Mutating a minibinder against the bacterial ATP synthase epsilon chain

The target is the bacterial ATP synthase epsilon chain: MDITIVTPDGELYKETVNSIIVSSSNNGNYEILPDHLPIVSTIDTGYIKLCQNDLVYFVVVINGIVENRNNQIRVIAQDAYIGKSKDQAMENLEQIRKDRINENKKRNIELAKAEKELQKQIKQTGAGSL

The starting binder has 85 residues: NSEVFWLVLIEVIIALEANPKPVSILMDYAEKLAKGEEIDADELERQLIESVDDPSEEGKKRFLEKLREIFESAWERVERRLAAQ

Modelled complex:
Amino acid sequence: MDITIVTPDGELYKETVNSIIVSSSNNGNYEILPDHLPIVSTIDTGYIKLCQNDLVYFVVVINGIVENRNNQIRVIAQDAYIGKSKDQAMENLEQIRKDRINENKKRNIELAKAEKELQKQIKQTGAGSL
Amino acid sequence: NSEVFWLVLIEVIIALEANPKPVSILMDYAEKLAKGEEIDADELERQLIESVDDPSEEGKKRFLEKLREIFESAWERVERRLAAQ
């Protein structure tokens, strides 16, 4: 199945994947495998685990929509940052927020708030390992 | 401006989540916006109307009225949320 992840800044990721796991503060955790029923769901804050054969990536997501239809997954998000681990994806978010201090104050406040919430989610998962 | 419209698209998608054709169209336009393409609002409206299950002129008119209400309500919610920050 194919996944596309976009933000207002452009396309973040577009690849073929074997599966994804969505973990969200508002809808809990669920997995999308090939031939999964059509779904539209939200992510207030959370992350997506991308499984591509033996490669694994994590995308932290803030204010997003996940659409799955006919083995096509589309994600739109106000903010999304990718990494090879949850911690790396969070580092990328934190670094971009710091680099953009005066570009958009409202957006930086939202990013900082989402950062704290995602850190709590990662600590809860990290205590039980991946 | 484009940040507000992005949030409005998200709100409208949530309101239409039971309607896969309109949602698919809105996702296409979110991708266009992410690429920096200009959004043709008249074309978006036309594509949404054509996605309606009832193709009659009256069915299209009712759907258009519902769409405008959904967009207007979404716009108000997004603006209120951003103003409260």
């Amino acid at each position: 199945m194919d996944i596309t992840i976009v933000t207002p800044d452009g396309e973040l990721y577009k690849e073929t994947v074997n599966s994804i796991i969505v973990s969200s503060s508002n809808n809990g955790n669920y997995e999308i495998l090939p031939d999964h029923l059509p779904i539209v769901s939200t992510i207030d804050t959370g992350y997506i685990k991308l499984c591509q054969n033996d490669l694994v990536y994590f995308v932290v997501v803030i204010n997003g929509i996940v659409e799955n239809r006919n083995n096509q997954i589309r994600v739109i998000a106000q903010d999304a940052y990718i990494g090879k681990s949850k911690d790396q994806a969070m580092e990328n978010l934190e670094q971009i927020r710091k680099d953009r201090i005066n570009e958009n104050k409202k957006r930086n406040i939202e990013l900082a708030k989402a950062e704290k919430e995602l850190q709590k989610q990662i600590k809860q998962t990290g205590a039980g390992s991946l | 401006n484009s940040e507000v419209f992005w949030l409005v698209l998200i709100e409208v998608i949530i309101a239409l989540e039971a309607n896969p054709k309109p949602v698919s169209i809105l996702m296409d336009y979110a991708e266009k916006l992410a690429k920096g393409e200009e959004i043709d609002a008249d074309e978006l409206e036309r594509q949404l109307i054509e996605s309606v299950d009832d193709p009659s002129e009256e069915g299209k008119k009712r759907f258009l009225e519902k769409l405008r209400e959904i967009f207007e309500s979404a716009w108000e919610r997004v603006e209120r949320r951003l103003a409260a920050q």

The site lies mostly on the target's strands, where Val6, Val40, Ile65, Ile76 and Ala77 offer nonpolar surface, alongside a loop from Thr7 to Glu11 and the charged Glu67, Arg69 and Arg74. The binder's first helix presents Trp6 and Ile10, while its second brings Ser24, Met27, Asp28 and Glu31 to target Arg74. All structures and outcomes here reflect a model's predictions, not laboratory measurements. Each variant is compared with the template it is made from, the best design so far.

What happens with p.Ala34Tyr, in the second helix? Predicted affinity decreases sharply. Alanine rests against target Val6 and Gly10, whereas tyrosine keeps only Val6. The binder shifts, and its Trp6 stops packing against target Ala77, suggesting that the ring is too bulky for this spot.

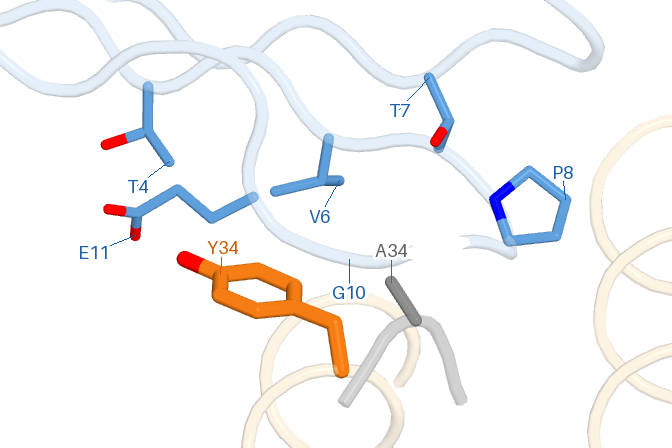
Close-up of p.Ala34Tyr, with the old side chain gray, the new one orange and target residues, including Val6, Pro8 and Gly10, blue. Only one of the repeated predictions is pictured each time, with dashes for its possible hydrogen bonds; the text counts only contacts that most of the models share.

How does p.Glu31Arg/p.Leu33Trp, in the same helix, fare? It brings a large decrease in predicted affinity. Binder Glu31 forms a salt bridge with target Arg74, and arginine replaces that pairing with neighboring positive charges. The new tryptophan reaches target Pro8, where leucine has no stable contact. Repulsion is a plausible cause, though the mutations are not separated.

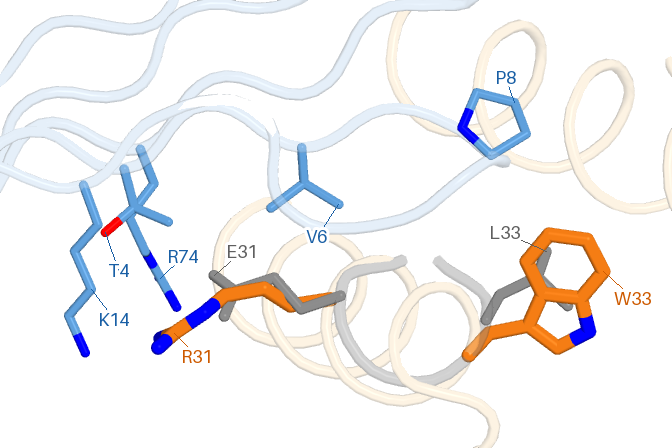
Mutations p.Glu31Arg/p.Leu33Trp with target Pro8, Lys14 and Arg74.

What follows from p.Ser24Val/p.Glu31Thr? Predicted affinity decreases steeply, and the binder can no longer be placed reliably. Binder Ser24 hydrogen bonds to target Arg69 and Arg74. Valine lacks its hydroxyl and threonine lacks glutamate's charge, so the pair probably strips polar anchoring from the second helix.

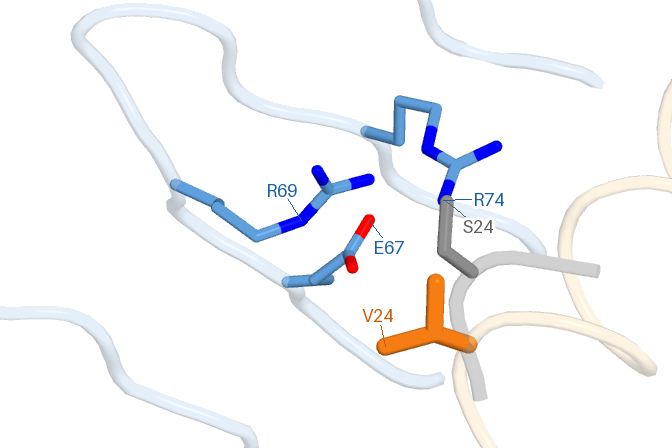
Mutation p.Ser24Val with target Glu67, Arg69 and Arg74.

What does p.Glu3Gln/p.Ser24Asn do? The decrease in predicted affinity is large. In the first helix, glutamine only grazes target Arg107, giving up glutamate's salt bridge there and its hydrogen bond to target Asn104. Binder Asn24 bonds to target Glu67 in place of Arg69 and Arg74. Both side chains stay polar but lose their original bonds, and either could be responsible.

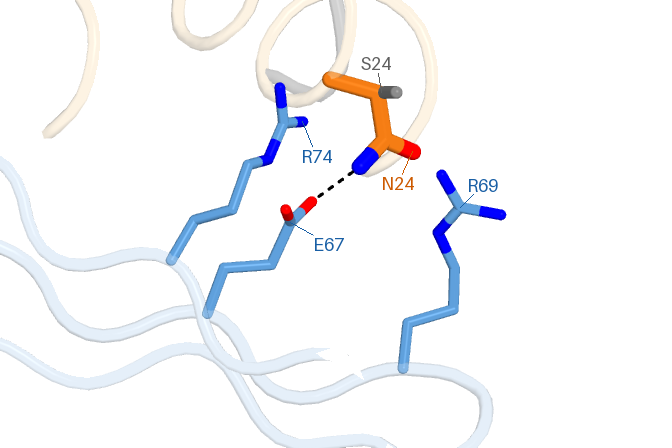
Mutation p.Ser24Asn with target Glu67, Arg69 and Arg74, the old binder overlaid on the new pose.

And p.Glu31Ser alone? Predicted affinity decreases. The short, neutral serine loses the salt bridge to target Arg74 and merely brushes target Val6, while binder Ala34 parts from target Gly10. This single mutation supports the inference that a negative charge is useful here.

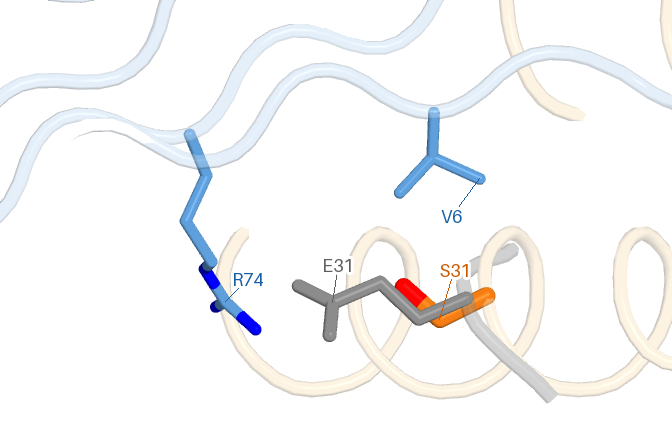
Mutation p.Glu31Ser with target Val6 and Arg74.

What is the effect of p.Glu17Leu/p.Glu65Lys? Predicted affinity increases, and this variant becomes the template. In a binder loop, Glu17 scarcely reaches target Val40, but leucine settles against both Val40 and Thr42. Binder position 65, in the fourth helix, makes no lasting target contact with either side chain. Added nonpolar packing is the visible explanation, but the gain belongs to the pair.

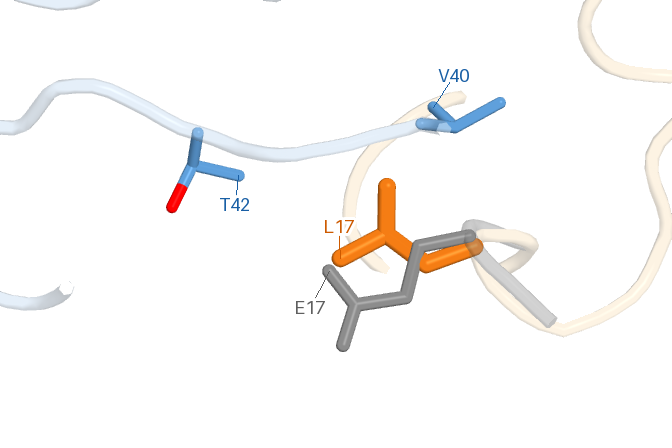
Mutation p.Glu17Leu with target Val40 and Thr42, the old binder overlaid on the new pose.

How does p.Trp75Phe compare? Predicted affinity is about the same, so the template stays. Neither ring at this fourth-helix position engages the target consistently, which fits the neutral result.

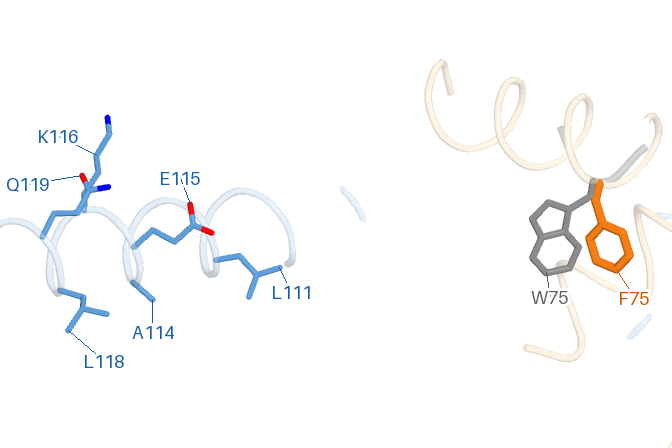
Mutation p.Trp75Phe with target Leu111, Glu115 and Leu118.

What comes of p.Glu45Met/p.Phe71Ala, in the third and fourth helices? The pair decreases predicted affinity. Neither position holds a target contact before or after, so the interface does not explain the loss. Removing a large phenylalanine might loosen the binder's own core, but that is conjecture.

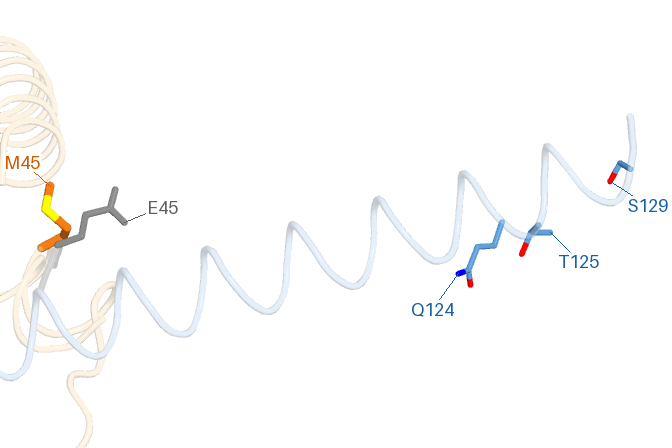
Mutation p.Glu45Met with target Gln124, Thr125 and Ser129.

What about p.Trp6Ser/p.Ser24Ala? Predicted affinity decreases greatly. Binder Trp6 lies across target Val6, Thr7, Pro8, Ile76 and Ala77 and hydrogen bonds to the Ala77 backbone, while serine retains only Pro8. Binder Ala24 keeps the backbone hydrogen bond to target Arg74 but loses those made by the hydroxyl. The binder moves, plausibly because both helices lose anchors at once.

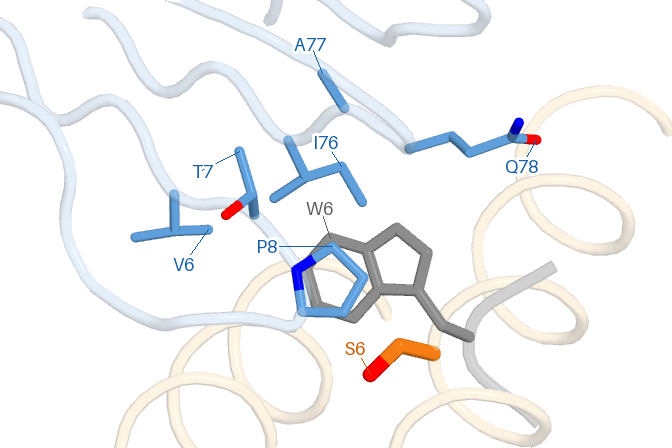
Mutation p.Trp6Ser with target Val6, Pro8, Ile76 and Ala77.

Where does p.Met27Lys/p.Ala34Ser lead? To a large decrease in predicted affinity, with no dependable placement of the binder. Its Met27 nestles among target Ile65, Glu67, Arg74, Val75 and Ile76. Lysine would put a positive charge against nonpolar residues and near an arginine, a likely penalty, although the serine may contribute.

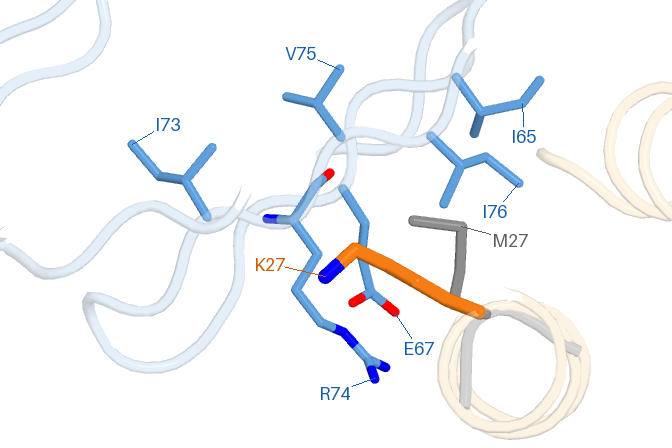
Mutation p.Met27Lys with target Ile65, Glu67, Arg74 and Ile76, the variant overlaid on the earlier pose.

What happens with p.Trp6Tyr? Predicted affinity increases, and tyrosine joins the template. It keeps tryptophan's packing against target Thr7, Pro8 and Ala77 and the bond to the Ala77 backbone. It gives up packing on target Val6 and Ile76 but adds a hydrogen bond to the Val6 backbone. Binder Ile10 now reaches target Ile76 and Ala77, so the smaller ring may let the first helix seat better.

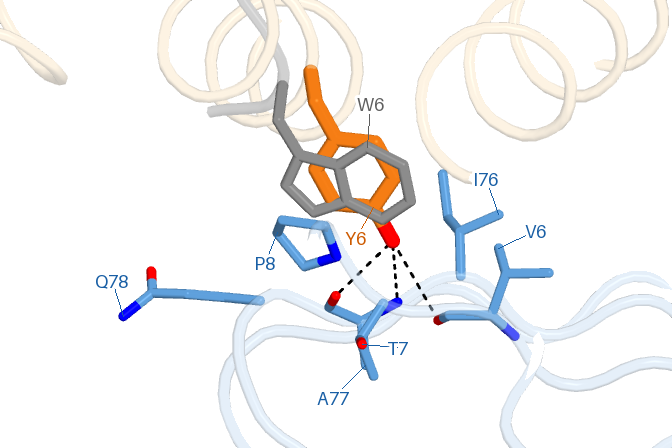
Mutation p.Trp6Tyr with target Val6, Thr7, Pro8 and Ala77.

How does p.Glu3Ala fare? Predicted affinity holds roughly steady, and the template is retained. In this template binder Glu3 simply leans on target Pro8, without its original salt bridge. Alanine loses that contact, which appears dispensable.

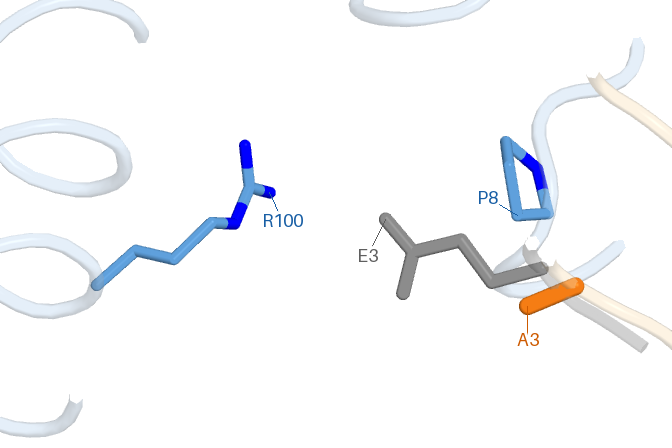
Mutation p.Glu3Ala with target Pro8 and Arg100.

What does p.Met27Tyr do? It sharply decreases predicted affinity. Tyrosine keeps methionine's contacts with target Ile65, Glu67, Arg74 and Ile76 and adds hydrogen bonds to the Ile65 and Glu67 backbone. However, binder Leu17 leaves target Thr42, binder Val23 leaves target Val40, and binder Ser24 loses its backbone bond to target Arg74. The rigid ring seems to gain its bonds at its neighbors' expense.

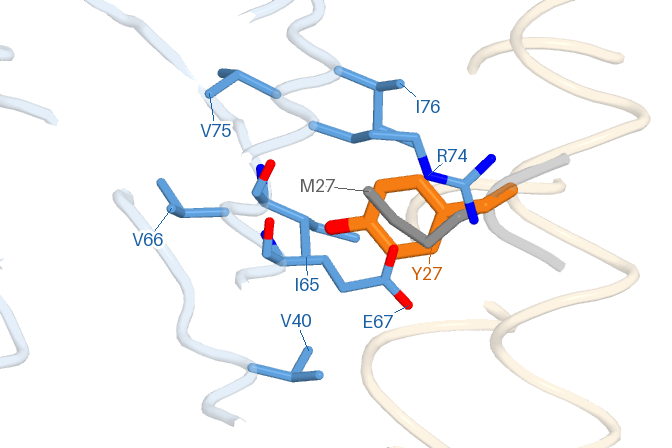
Mutation p.Met27Tyr with target Ile65, Glu67, Arg74 and Ile76.

What follows from p.Leu17Glu/p.Val23Ala? Predicted affinity changes little, and neither mutation is kept. The restored glutamate loses leucine's contact with target Thr42, while Ala23 in the binder's second helix still meets target Val40. The pose adjusts, bringing binder Ala18 onto that valine too. This may compensate, or the leucine may matter less than it first appears.

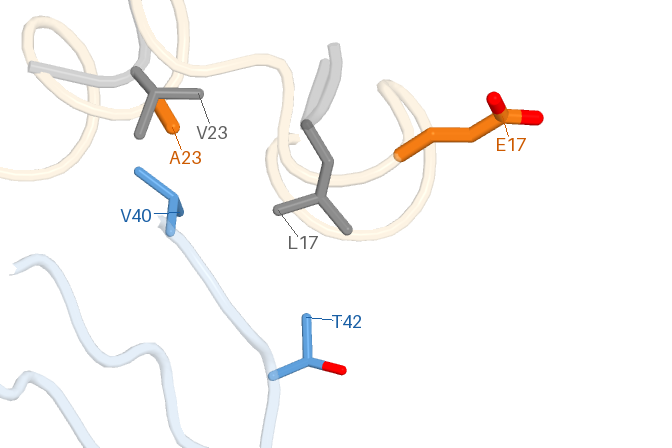
Mutations p.Leu17Glu/p.Val23Ala with target Val40 and Thr42.

How does p.Ala34Met/p.Arg81Glu compare? Predicted affinity decreases by a wide margin. Methionine extends alanine's contact with target Val6 to Thr7, Pro8 and Ile76, but a backbone-to-backbone hydrogen bond with target Gly10 disappears. In the fourth helix, glutamate loses arginine's hydrogen bond to target Gln78. Either loss could matter, and the extra packing does not offset the cost.

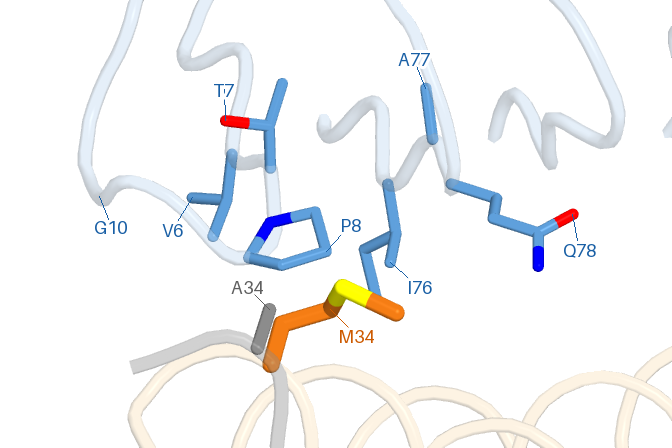
Mutation p.Ala34Met with target Val6, Pro8, Gly10 and Ile76.

And p.Met27Lys/p.Ala34Lys? Predicted affinity decreases steeply, and the pose becomes uncertain. One lysine replaces the methionine lying on target Ile65 and Ile76, and the other replaces the alanine beside target Val6. Both variants carrying binder Lys27 lose a reliable pose, which points to charge being unwelcome there, though each also alters position 34.

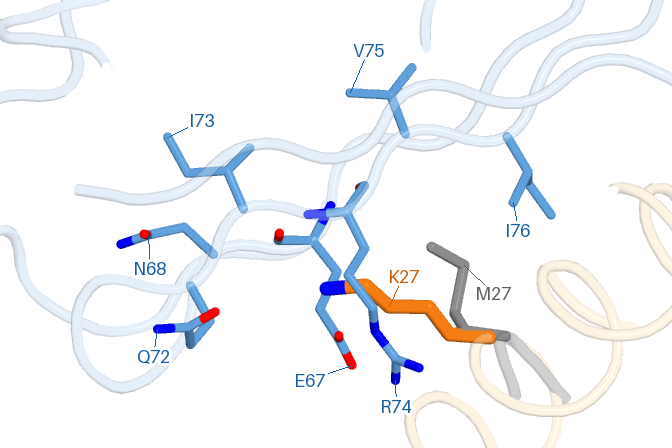
Mutation p.Met27Lys with target Glu67, Arg74 and Ile76, the variant overlaid on the earlier pose.

What is the effect of p.Tyr6Phe? Predicted affinity is essentially unchanged, and the template keeps tyrosine. Phenylalanine cannot make the hydrogen bonds to the target's Val6 and Ala77 backbone, but it lies against target Val6, Thr7, Pro8 and Ile76. The fit of a single aromatic ring therefore seems more important than the hydroxyl.

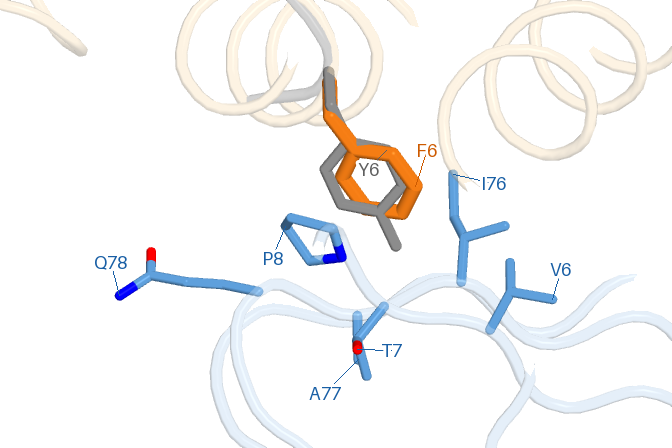
Mutation p.Tyr6Phe with target Val6, Pro8, Ile76 and Ala77.

What comes of p.Tyr6Phe/p.Ala34Arg? Predicted affinity decreases. Phenylalanine makes the same contacts as when tried alone, so arginine is the likely cause. It touches target Val6 and Pro8 and bonds to the Pro8 backbone, but forfeits alanine's backbone bond to target Gly10. A long side chain again appears to fit poorly beside this loop.

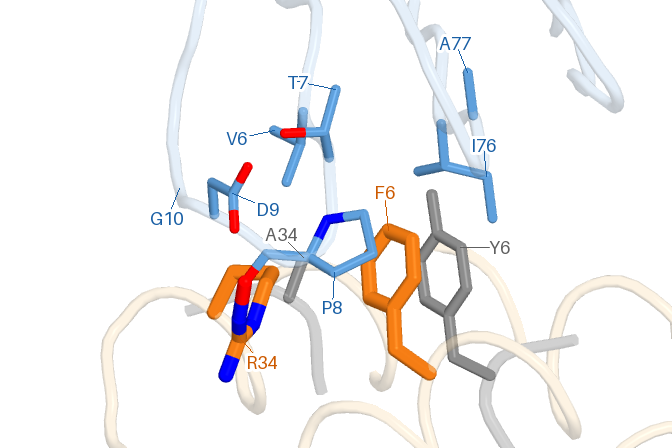
Mutations p.Tyr6Phe/p.Ala34Arg with target Val6, Pro8, Gly10 and Ile76.

What about p.Ile10Val, in the first helix? The result is a decrease in predicted affinity. Isoleucine spans target Ile65, Ile76 and Ala77, whereas valine, one carbon smaller, touches only Ile76. This nonpolar patch apparently calls for the longer reach.

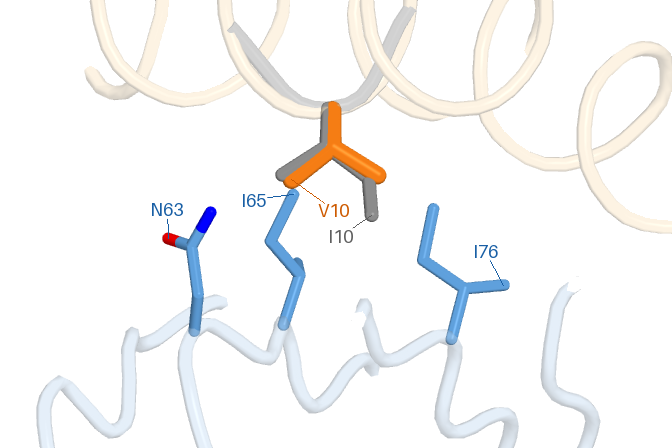
Mutation p.Ile10Val with target Asn63, Ile65 and Ile76, the old binder overlaid on the new pose.

The best design overall carries p.Trp6Tyr/p.Glu17Leu/p.Glu65Lys, with a confidently modelled interface and a large increase in predicted affinity over the start. Its sequence is: NSEVFYLVLIEVIIALLANPKPVSILMDYAEKLAKGEEIDADELERQLIESVDDPSEEGKKRFLKKLREIFESAWERVERRLAAQ

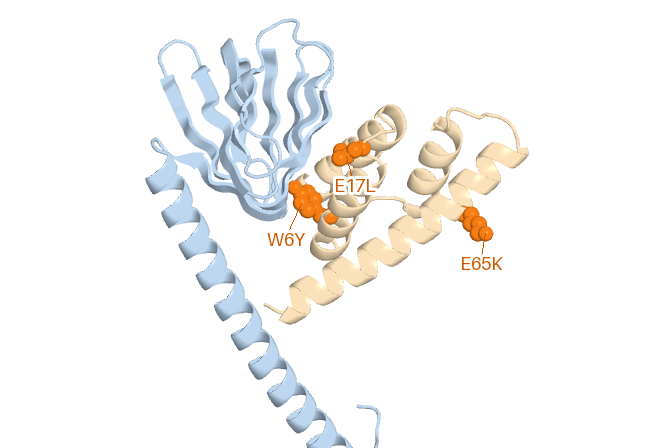
The whole final complex, with the target pale blue, the binder pale orange and the side chains that differ from the start as orange spheres.

What does this target want from a binder? The predictions favor nonpolar side chains sized to the surface. That means a single aromatic ring, tyrosine or phenylalanine, at binder position 6 against target Thr7 and Pro8, with isoleucine at 10 and flexible methionine at 27 over target Ile65 and Ile76. Small alanine is favored at binder position 34, beside target Val6 and Gly10. Around target Arg74, the predictions favor serine at 24 and glutamate at 31, while binder Asp28 also forms a salt bridge there but is untested. Binder Leu17 and Lys65 help as a pair, with their separate roles unresolved.

Binder positions 3 and 75 tolerate the single mutations tried. The predictions disfavor bulk at 34, a shorter side chain at 10, tyrosine and probably lysine at 27, loss of the negative charge at 31, and combinations that remove the ring at 6 or the hydroxyl at 24. They also warn against gaining contacts at one position while disturbing those around it.